# Reworking a minibinder against methionine sulfoxide reductase MsrB

The surface that this binder covers on peptide methionine sulfoxide reductase MsrB runs from a helix near the N-terminus across neighboring strands and loops. Much of it is nonpolar, with charged side chains around the edges. The binder, an 82-residue miniprotein, meets it with two helices.

Target sequence: MLTWKNIIHFTVDGNPTPDKRVEKTDEEWKEILSPEQFMITRLKGTERPFSGEHCTSFTEGKYSCACCGTPLFDSSIKFDSSSGWPSFTQPIKENAIKYHKDSSHGMIRVEIVCNTCDSHLGHVFPDGPEPSGLRYCVNSLSIQLDDEN

Starting binder sequence: SERARLERMLRAAQGEVAYDKRKLKELQDDLAEKQGMAAAGQNTPAMRQIIKDLKTYVYMPEVWIEVDNEKIARLKAQIAAQ

A model of the two together, with the target as the first chain:
């Protein structure tokens, strides 16, 4: 189980190796993504709170990267937060997420990105529920609910 | 050289700590101001949430400073062994 100190170590000492990489040009991504998805995932745009289909629901299933389709989160670890963004307490596996120190906008935060394709996902904070204490605050347009069959 | 590489890494880590300490000080001052306002009669639900959020934002760079100081200590030991 990842903790805040583990996340900080990733930003300082290096991120885990992903299982695979998916690399495309911006033009190739634009063929797959809506303009709003492209802005959020490839250009680090900010999604409005409570936008997208995942903002206030506890829909069951796995959540995958909207860009590359890699599994990132499981609904069993999703919780509703007062921030209005979809929130999770752990990734589906330890190497699914890459972490960067983000000093933009006069704040020090940890950016989370898909470790497979570098899609911007959002941020992680140490104000989450026990046992991890982590809150993965994820832009709803950066993830998609997989079909459960 | 290896010594020169390690010295560059040390300077970079020291710069990160210095930046984080400046931001931490700004956050601590803001937190103290809000706590003072709450004690003086502005202890509303909104103010309590602001204070809670500021405590989180103070904690975040505190952990970075801790981890970077561990890295600095390791780098100094490696340089001394050169």
């Amino acid at each position: 189980m990842l903790t805040w100190k583990n996340i900080i170590h990733f930003t300082v000492d290096g991120n885990p190796t992903p299982d695979k990489r998916v690399e495309k040009t911006d033009e190739e991504w634009k063929e797959i993504l809506s303009p709003e998805q492209f802005m959020i995932t490839r250009l680090k745009g900010t999604e409005r709170p409570f936008s997208g289909e995942h903002c206030t629901s506890f829909t069951e299933g796995k959540y995958s990267c909207a860009c590359c389709g890699t599994p990132l989160f499981d609904s069993s670890i999703k919780f509703d937060s007062s921030s209005g963004w979809p929130s999770f307490t752990q990734p589906i596996k330890e190497n699914a997420i890459k972490y960067h120190k983000d000093s933009s906008h006069g704040m020090i935060r940890v950016e989370i990105v898909c470790n497979t394709c570098d899609s911007h996902l959002g941020h992680v904070f140490p104000d989450g529920p026990e046992p991890s204490g982590l809150r993965y605050c994820v832009n709803s347009l950066s993830i998609q609910l997989d079909d459960e069959n | 050289s290896e010594r020169a590489r390690l010295e560059r890494m040390l300077r970079a880590a020291q710069g990160e700590v210095a930046y984080d300490k400046r931001k931490l000080k700004e956050l601590q001052d803001d937190l103290a101001e809000k706590q003072g306002m709450a004690a003086a009669g502005q202890n509303t639900p909104a103010m309590r949430q602001i204070i809670k959020d500021l405590k989180t934002y103070v904690y975040m760079p505190e952990v970075w400073i801790e981890v970077d100081n561990e890295k600095i200590a390791r780098l100094k030991a490696q340089i001394a062994a050169q």

All structures and outcomes here come from a computational model and, however plausible, remain untested predictions.

At the start, the binder's second helix lays Tyr59, Met60, Val63, Trp64 and Val67 along a patch that includes target Trp4, Ile8, Val12, Ile108 and Pro126. Its first helix reaches target Lys101 and the loop from Ser103 to Ile108. Each design below is made from, and compared with, the best design so far.

1. With p.Tyr19Met + p.Tyr57Glu, the modelled interface deteriorates. Binder Tyr19, in the first helix, lies against target Ser103 and Ile108, whereas methionine finds no steady partner. In the second helix, Tyr57 only grazes target Met107 and Phe125, and glutamate makes no lasting contact. A broad ring may cover the loop better than a flexible chain, but either substitution could be responsible. The starting design stays.

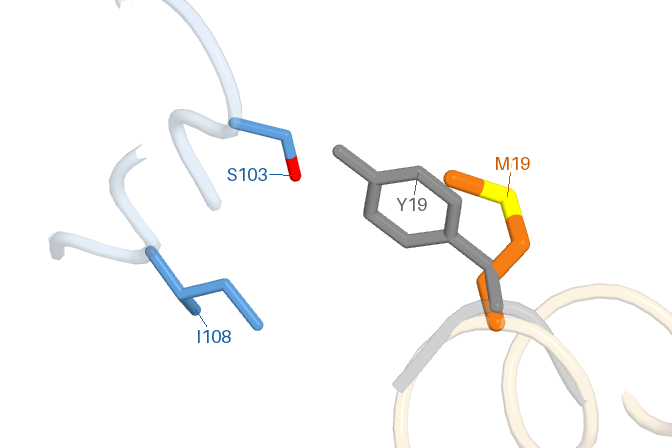
The p.Tyr19Met substitution near target Ser103 and Ile108, with the old side chain gray, the new one orange and target residues blue. Here and below, any dashes link polar atoms that lie close in one sampled model; the discussion ignores those that don't recur across predictions.

2. The pair p.Tyr59Phe + p.Glu66Asp brings a large predicted loss. Binder Tyr59 had rested on target Trp4 and Pro126, and Glu66 had formed a salt bridge with target Lys5. Both changes look mild, removing a hydroxyl and shortening an acid by one carbon, yet the model can no longer place the binder with confidence. Aspartate might fall short of the lysine, though there is no reliable structure in which to check.

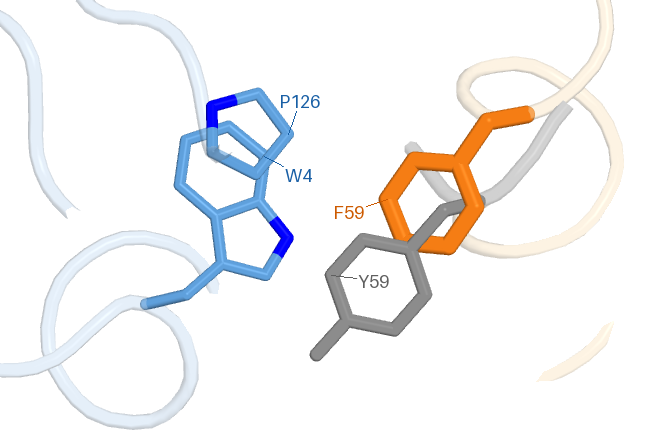
The p.Tyr59Phe substitution with target Trp4 and Pro126.

3. Combining p.Trp64Phe + p.Lys71Arg improves the modelled interface. Phenylalanine keeps the tryptophan's packing against target Ile8, Lys101, Ile108 and Val110 but gives up Thr11, hydrogen bond included. Arg71 still leans on target Val12, without the lysine's hydrogen bond to that backbone, and binder Asp20 now touches target Ile108. The smaller ring may seat more comfortably, although the credit cannot be divided. Evidently a design can shed hydrogen bonds and still come out ahead. This becomes the best design so far, and both substitutions carry forward.

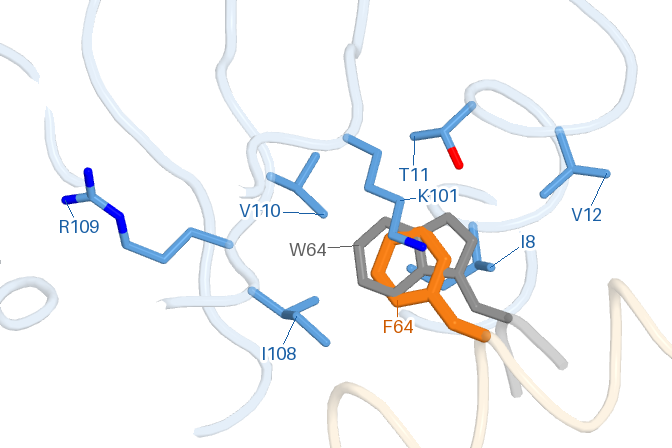
The p.Trp64Phe substitution among target Ile8, Thr11, Lys101, Ile108 and Val110.

4. After p.Tyr57Phe + p.Glu70Gln, the modelled interface deteriorates sharply. In the best design so far, binder Tyr57 sits against target Ser51 and hydrogen-bonds to its backbone. Phenylalanine has no hydroxyl to offer and lies on target Met107 instead. Neutral Gln70 loses the salt bridge to target Lys5. Nearby packing also shifts, with binder Met60 trading target Phe125 for Ile108. The loss of either polar link could contribute.

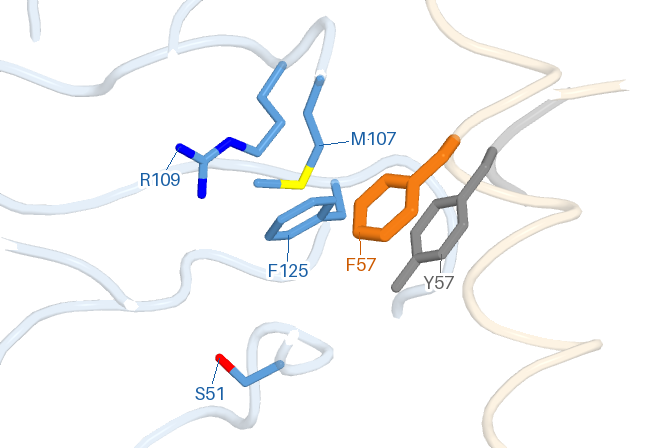
The p.Tyr57Phe substitution near target Ser51, Met107, Arg109 and Phe125.

5. A large predicted loss follows p.Lys23Leu + p.Arg71Tyr. Binder Lys23, in the first helix, combines two jobs: its amine bonds to the backbone of target Gly106 while its carbon chain lies on Ile108. Leucine packs against target Met107 and Ile108 but cannot make that bond. Tyr71 touches target Val12, as arginine does. Elsewhere, binder Tyr19 leaves Ile108 and Thr56 leaves target Asp127. The added nonpolar contact seems a poor exchange for a polar hold on the loop.

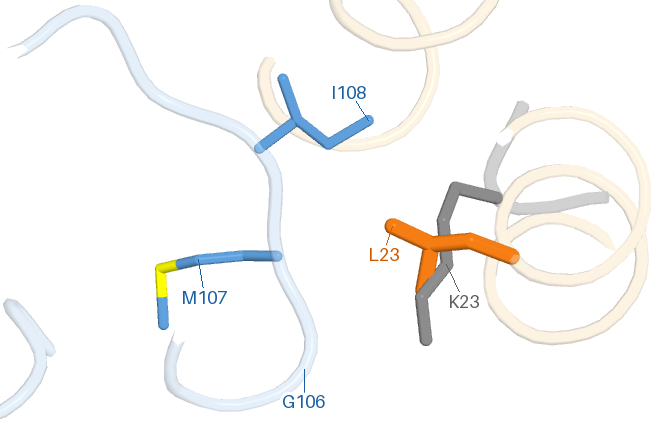
The p.Lys23Leu substitution beside target Gly106, Met107 and Ile108.

6. Introducing p.Lys52Val + p.Tyr57Trp makes the modelled interface much worse. Binder Lys52, in the second helix, merely brushes target Ser82, so valine has little contact to lose. Trp57 leaves target Ser51 for Met107, as phenylalanine did, and binder Met60 again slips from target Phe125 toward Ile108. The repeated pattern suggests that an aromatic ring alone does not reproduce what tyrosine does here.

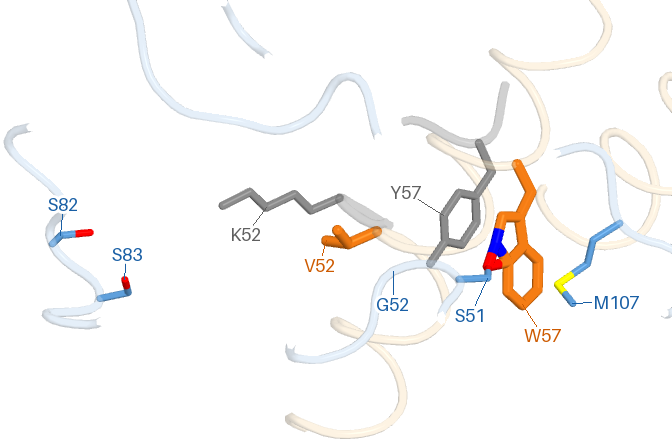
The p.Tyr57Trp and p.Lys52Val substitutions near target Ser51, Ser82 and Met107.

7. With p.Val63Thr + p.Glu70Asp, the modelled interface holds about level. Threonine resembles valine in shape and stays against target Trp4 and Lys5, gaining a hydrogen bond to Trp4 while losing Ile8. The shorter Asp70 no longer bridges to Lys5. That bridge may be dispensable, perhaps because binder Glu66 pairs with the same lysine, or the new bond may compensate. Neither substitution is kept.

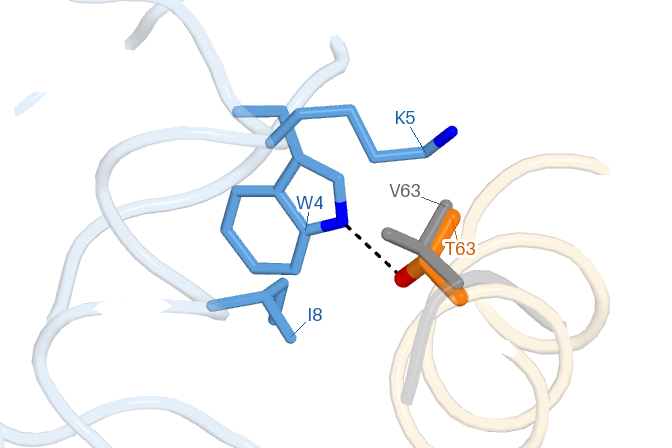
The p.Val63Thr substitution against target Trp4, Lys5 and Ile8.

8. For p.Glu16Ile + p.Phe64Leu, the predicted loss is large. The model finds no trustworthy placement for the binder. Isoleucine cannot replace the salt bridge from binder Glu16 to target Lys101, and leucine offers less surface than Phe64 to target Ile8, Ile108 and Val110. Both original residues engage Lys101, one through charge and one through packing, so the pair may undermine the same site from two sides.

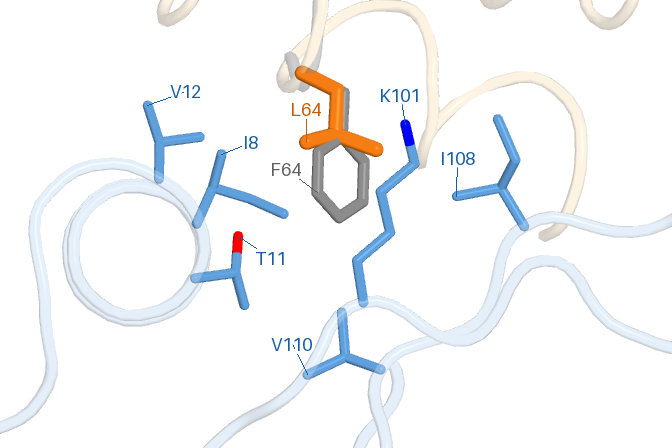
The p.Phe64Leu substitution with target Ile8, Lys101, Ile108 and Val110.

9. The modelled interface deteriorates severely under p.Phe64Ser + p.Arg71Tyr. Again the binder's position becomes uncertain. A small, polar serine would leave the hydrophobic space between target Ile8, Ile108 and Val110 largely empty, which is a likely cause. However, Tyr71, replacing the arginine beside target Val12, also belonged to the unfavorable design 5 and may share the blame.

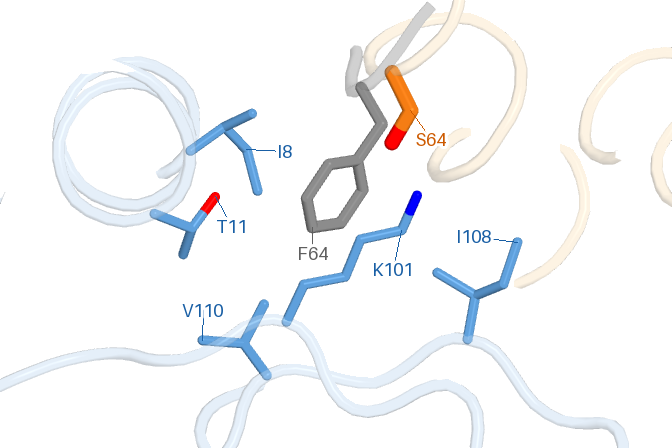
The p.Phe64Ser variant laid onto the earlier design's pose, with target Ile8, Thr11, Lys101, Ile108 and Val110.

10. Making p.Tyr19Ala + p.Tyr59Met gives a predicted loss. Alanine is too short to keep the contacts of binder Tyr19 with target Ser103 and Ile108. Met59 retains target Pro126 but loses Trp4, which the tyrosine ring had also covered. A new hydrogen bond from binder Thr56 to target Asp127 apparently does not make up for the missing aromatic surface.

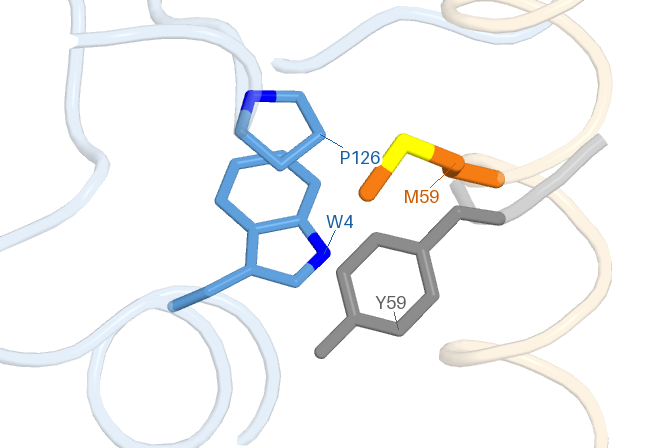
The p.Tyr59Met substitution beside target Trp4 and Pro126.

11. With p.Tyr57Glu + p.Asp68Asn, the modelled interface declines. Glu57 loses both the packing and the hydrogen bond at target Ser51. A carboxylate has no ring and ordinarily cannot donate a hydrogen bond, so it is a poor mimic of tyrosine. Binder Asn68 touches target Val12 just as aspartate did, leaving position 57 as the more visible suspect.

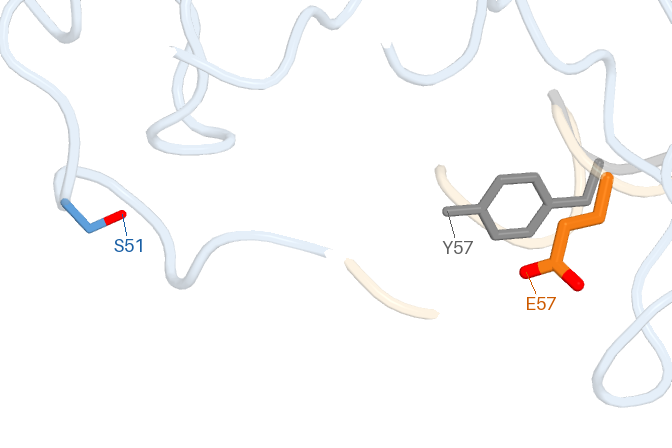
The p.Tyr57Glu substitution near target Ser51.

12. Pairing p.Ala13Ser + p.Tyr57Glu produces a steep predicted loss. No dependable arrangement of the complex emerges. Binder Ala13, in the first helix, had no steady target contact, so the contacts do not explain why this fares worse than design 11, which also replaced the tyrosine at target Ser51. Serine favors helices less than alanine does and might unsettle the binder itself.

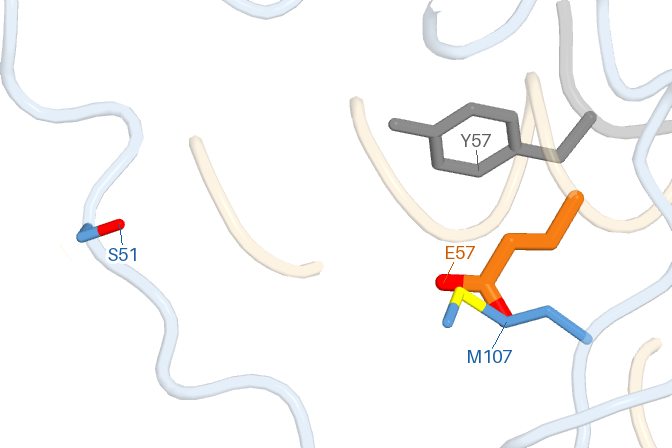
The p.Tyr57Glu substitution with target Ser51 and Met107.

13. Under p.Lys52Glu + p.Met60Leu, the modelled interface deteriorates greatly. The binder can no longer be positioned reliably. Its Met60 had reached among target Trp4, Arg109, Phe125 and Pro126, and the shorter, branched leucine may not follow the path of that flexible chain. The charge reversal at position 52 could matter too, although the lysine hardly met target Ser82.

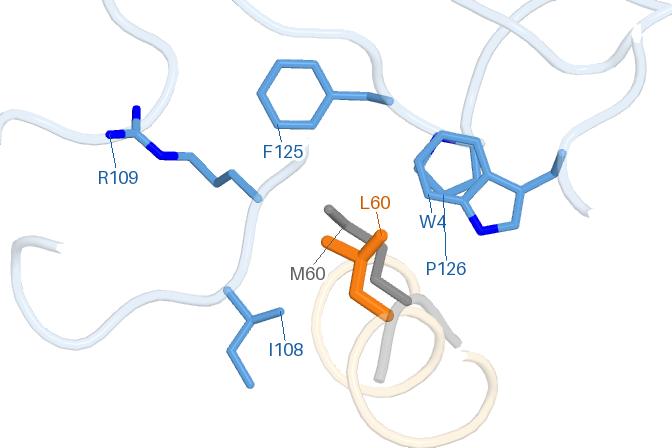
The p.Met60Leu substitution with target Trp4, Ile108, Arg109, Phe125 and Pro126.

14. The result of p.Ala13Thr + p.Tyr57Gln is a large predicted loss. Binder position 13 stays clear of the target, Gln57 fails to hold target Ser51, and binder Val63 loses target Lys5. Glutamine can donate hydrogen bonds, so that ability alone appears insufficient at position 57. As in design 12, replacing a helix-friendly alanine may add to the cost.

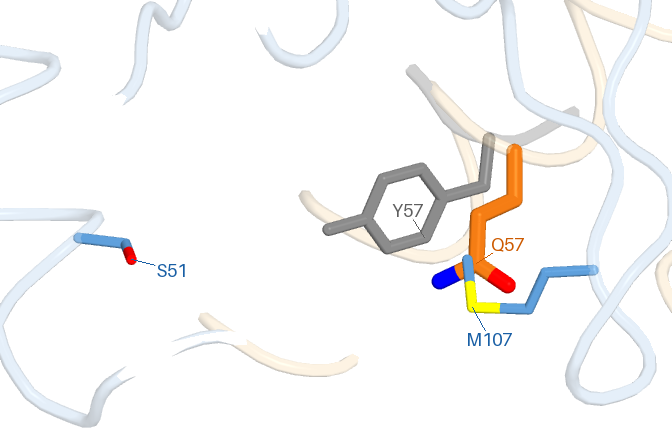
The p.Tyr57Gln substitution near target Ser51 and Met107.

15. With p.Lys52Tyr + p.Pro61Phe, the modelled interface worsens. Both rings find partners: Tyr52 packs against target Asp127, and Phe61, in the second helix, covers target Ile108, which proline only skimmed. Binder Glu70 also gains a hydrogen bond to target His9. However, binder Glu16 and Asp20 both lose their salt bridges to target Lys101. The added bulk may shift the binder enough to pull its first helix out of reach.

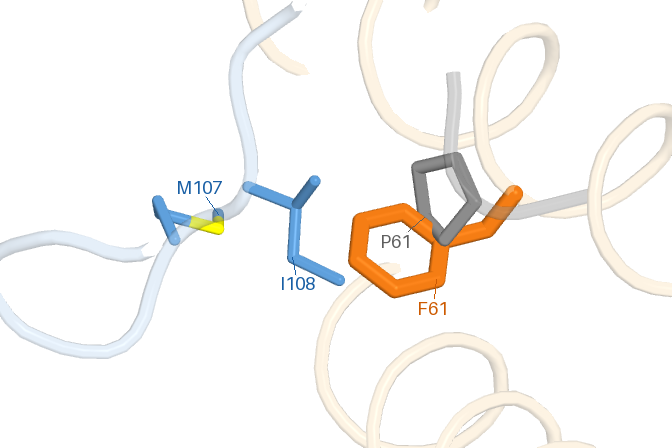
The p.Pro61Phe substitution beside target Met107 and Ile108.

16. The substitutions p.Tyr19Phe + p.Tyr59Phe lead to a large predicted loss. Each ring keeps its partners, target Ser103 and Ile108 for position 19 and target Trp4 and Pro126 for position 59, so these contacts do not explain the outcome. Elsewhere, binder Lys23 loses its bond to target Gly106, and Val63 parts from target Lys5. Phe59 also appeared in design 2, which casts suspicion on it without isolating it.

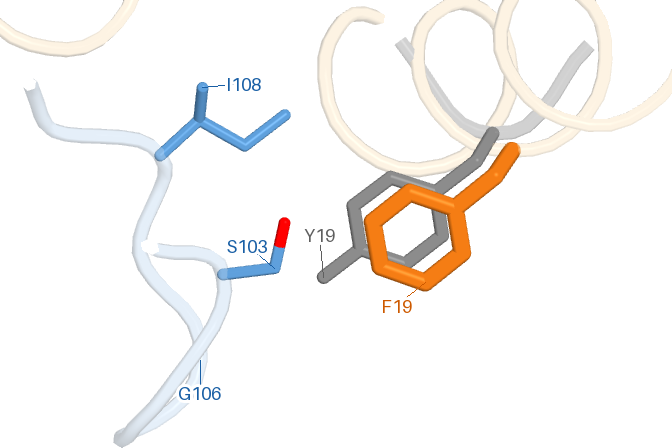
The p.Tyr19Phe substitution near target Ser103, Gly106 and Ile108.

17. After p.Tyr57His + p.Phe64Trp, the modelled interface deteriorates markedly. The restored tryptophan recovers its hydrogen bond to target Thr11, while binder Asp20 loses target Ile108, reversing the changes seen at these sites in design 3. His57 leaves target Ser51 and only grazes Glu53. Either substitution may contribute, but regaining the Thr11 bond is not enough to rescue the pair.

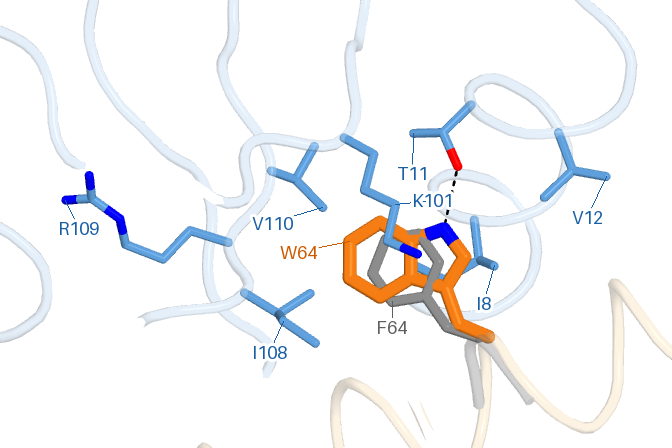
The p.Phe64Trp substitution among target Ile8, Thr11, Lys101, Ile108 and Val110.

18. Combining p.Pro61Ile + p.Asp68Asn yields a predicted gain. Ile61 packs against target Ile108, and unlike in design 15, the salt bridges to target Lys101 survive. Replacing proline also restores a backbone NH, which may steady the helix. Asn68 keeps its contact with target Val12 while removing a charge beside that nonpolar residue. Binder Asp20 loses Ile108 and Met60 loses target Arg109. Isoleucine offers the clearer explanation, but neither substitution is tested alone. Both are kept.

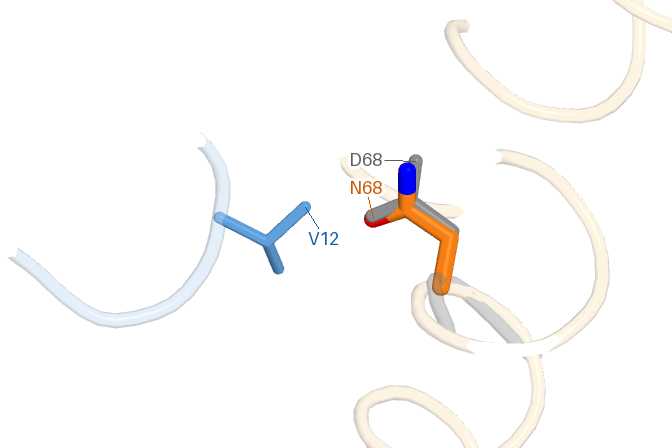
The p.Asp68Asn substitution beside target Val12.

Design 18 is the best overall. It carries p.Pro61Ile + p.Trp64Phe + p.Asp68Asn + p.Lys71Arg, and its interface, modelled with confidence, shows a large predicted gain over the start.

Final binder sequence: SERARLERMLRAAQGEVAYDKRKLKELQDDLAEKQGMAAAGQNTPAMRQIIKDLKTYVYMIEVFIEVNNERIARLKAQIAAQ

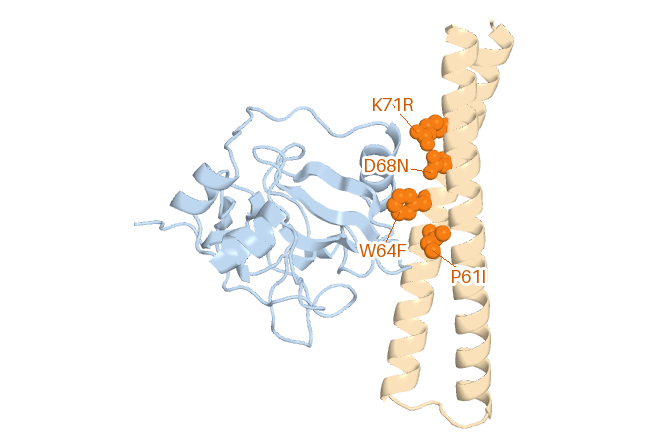
The final complex, with the target pale blue, the binder pale orange and side chains that differ from the start as orange spheres.

The predictions favor a binder whose second helix presents a well-fitted nonpolar face. That means phenylalanine at 64 among target Ile8, Ile108 and Val110, a medium-sized aliphatic residue at 61 on Ile108, and flexible methionine at 60 against Trp4, Phe125 and Pro126. Binder Val63 and Val67 cover the target's N-terminal helix, with threonine apparently tolerated at 63, while Asn68 and Arg71 flank target Val12.

Around this core, the favored designs keep binder Glu16 and Asp20 paired with target Lys101, Lys23 bonded to the target Gly106 backbone, Glu66 and Glu70 at target Lys5, and Arg74 at target Asp13. They also keep tyrosines at 19, 57 and 59. Every design replacing one of these tyrosines fares worse, although Tyr57 ends up on target Met107, so its bond to Ser51 cannot be the whole reason.

Because substitutions come in pairs, the warnings are inferences. The predictions discourage going smaller than phenylalanine at 64, branching the side chain at 60, placing tyrosine at 71, and adding bulky rings or new contacts at the expense of the binder's hold on target Lys101 and Gly106.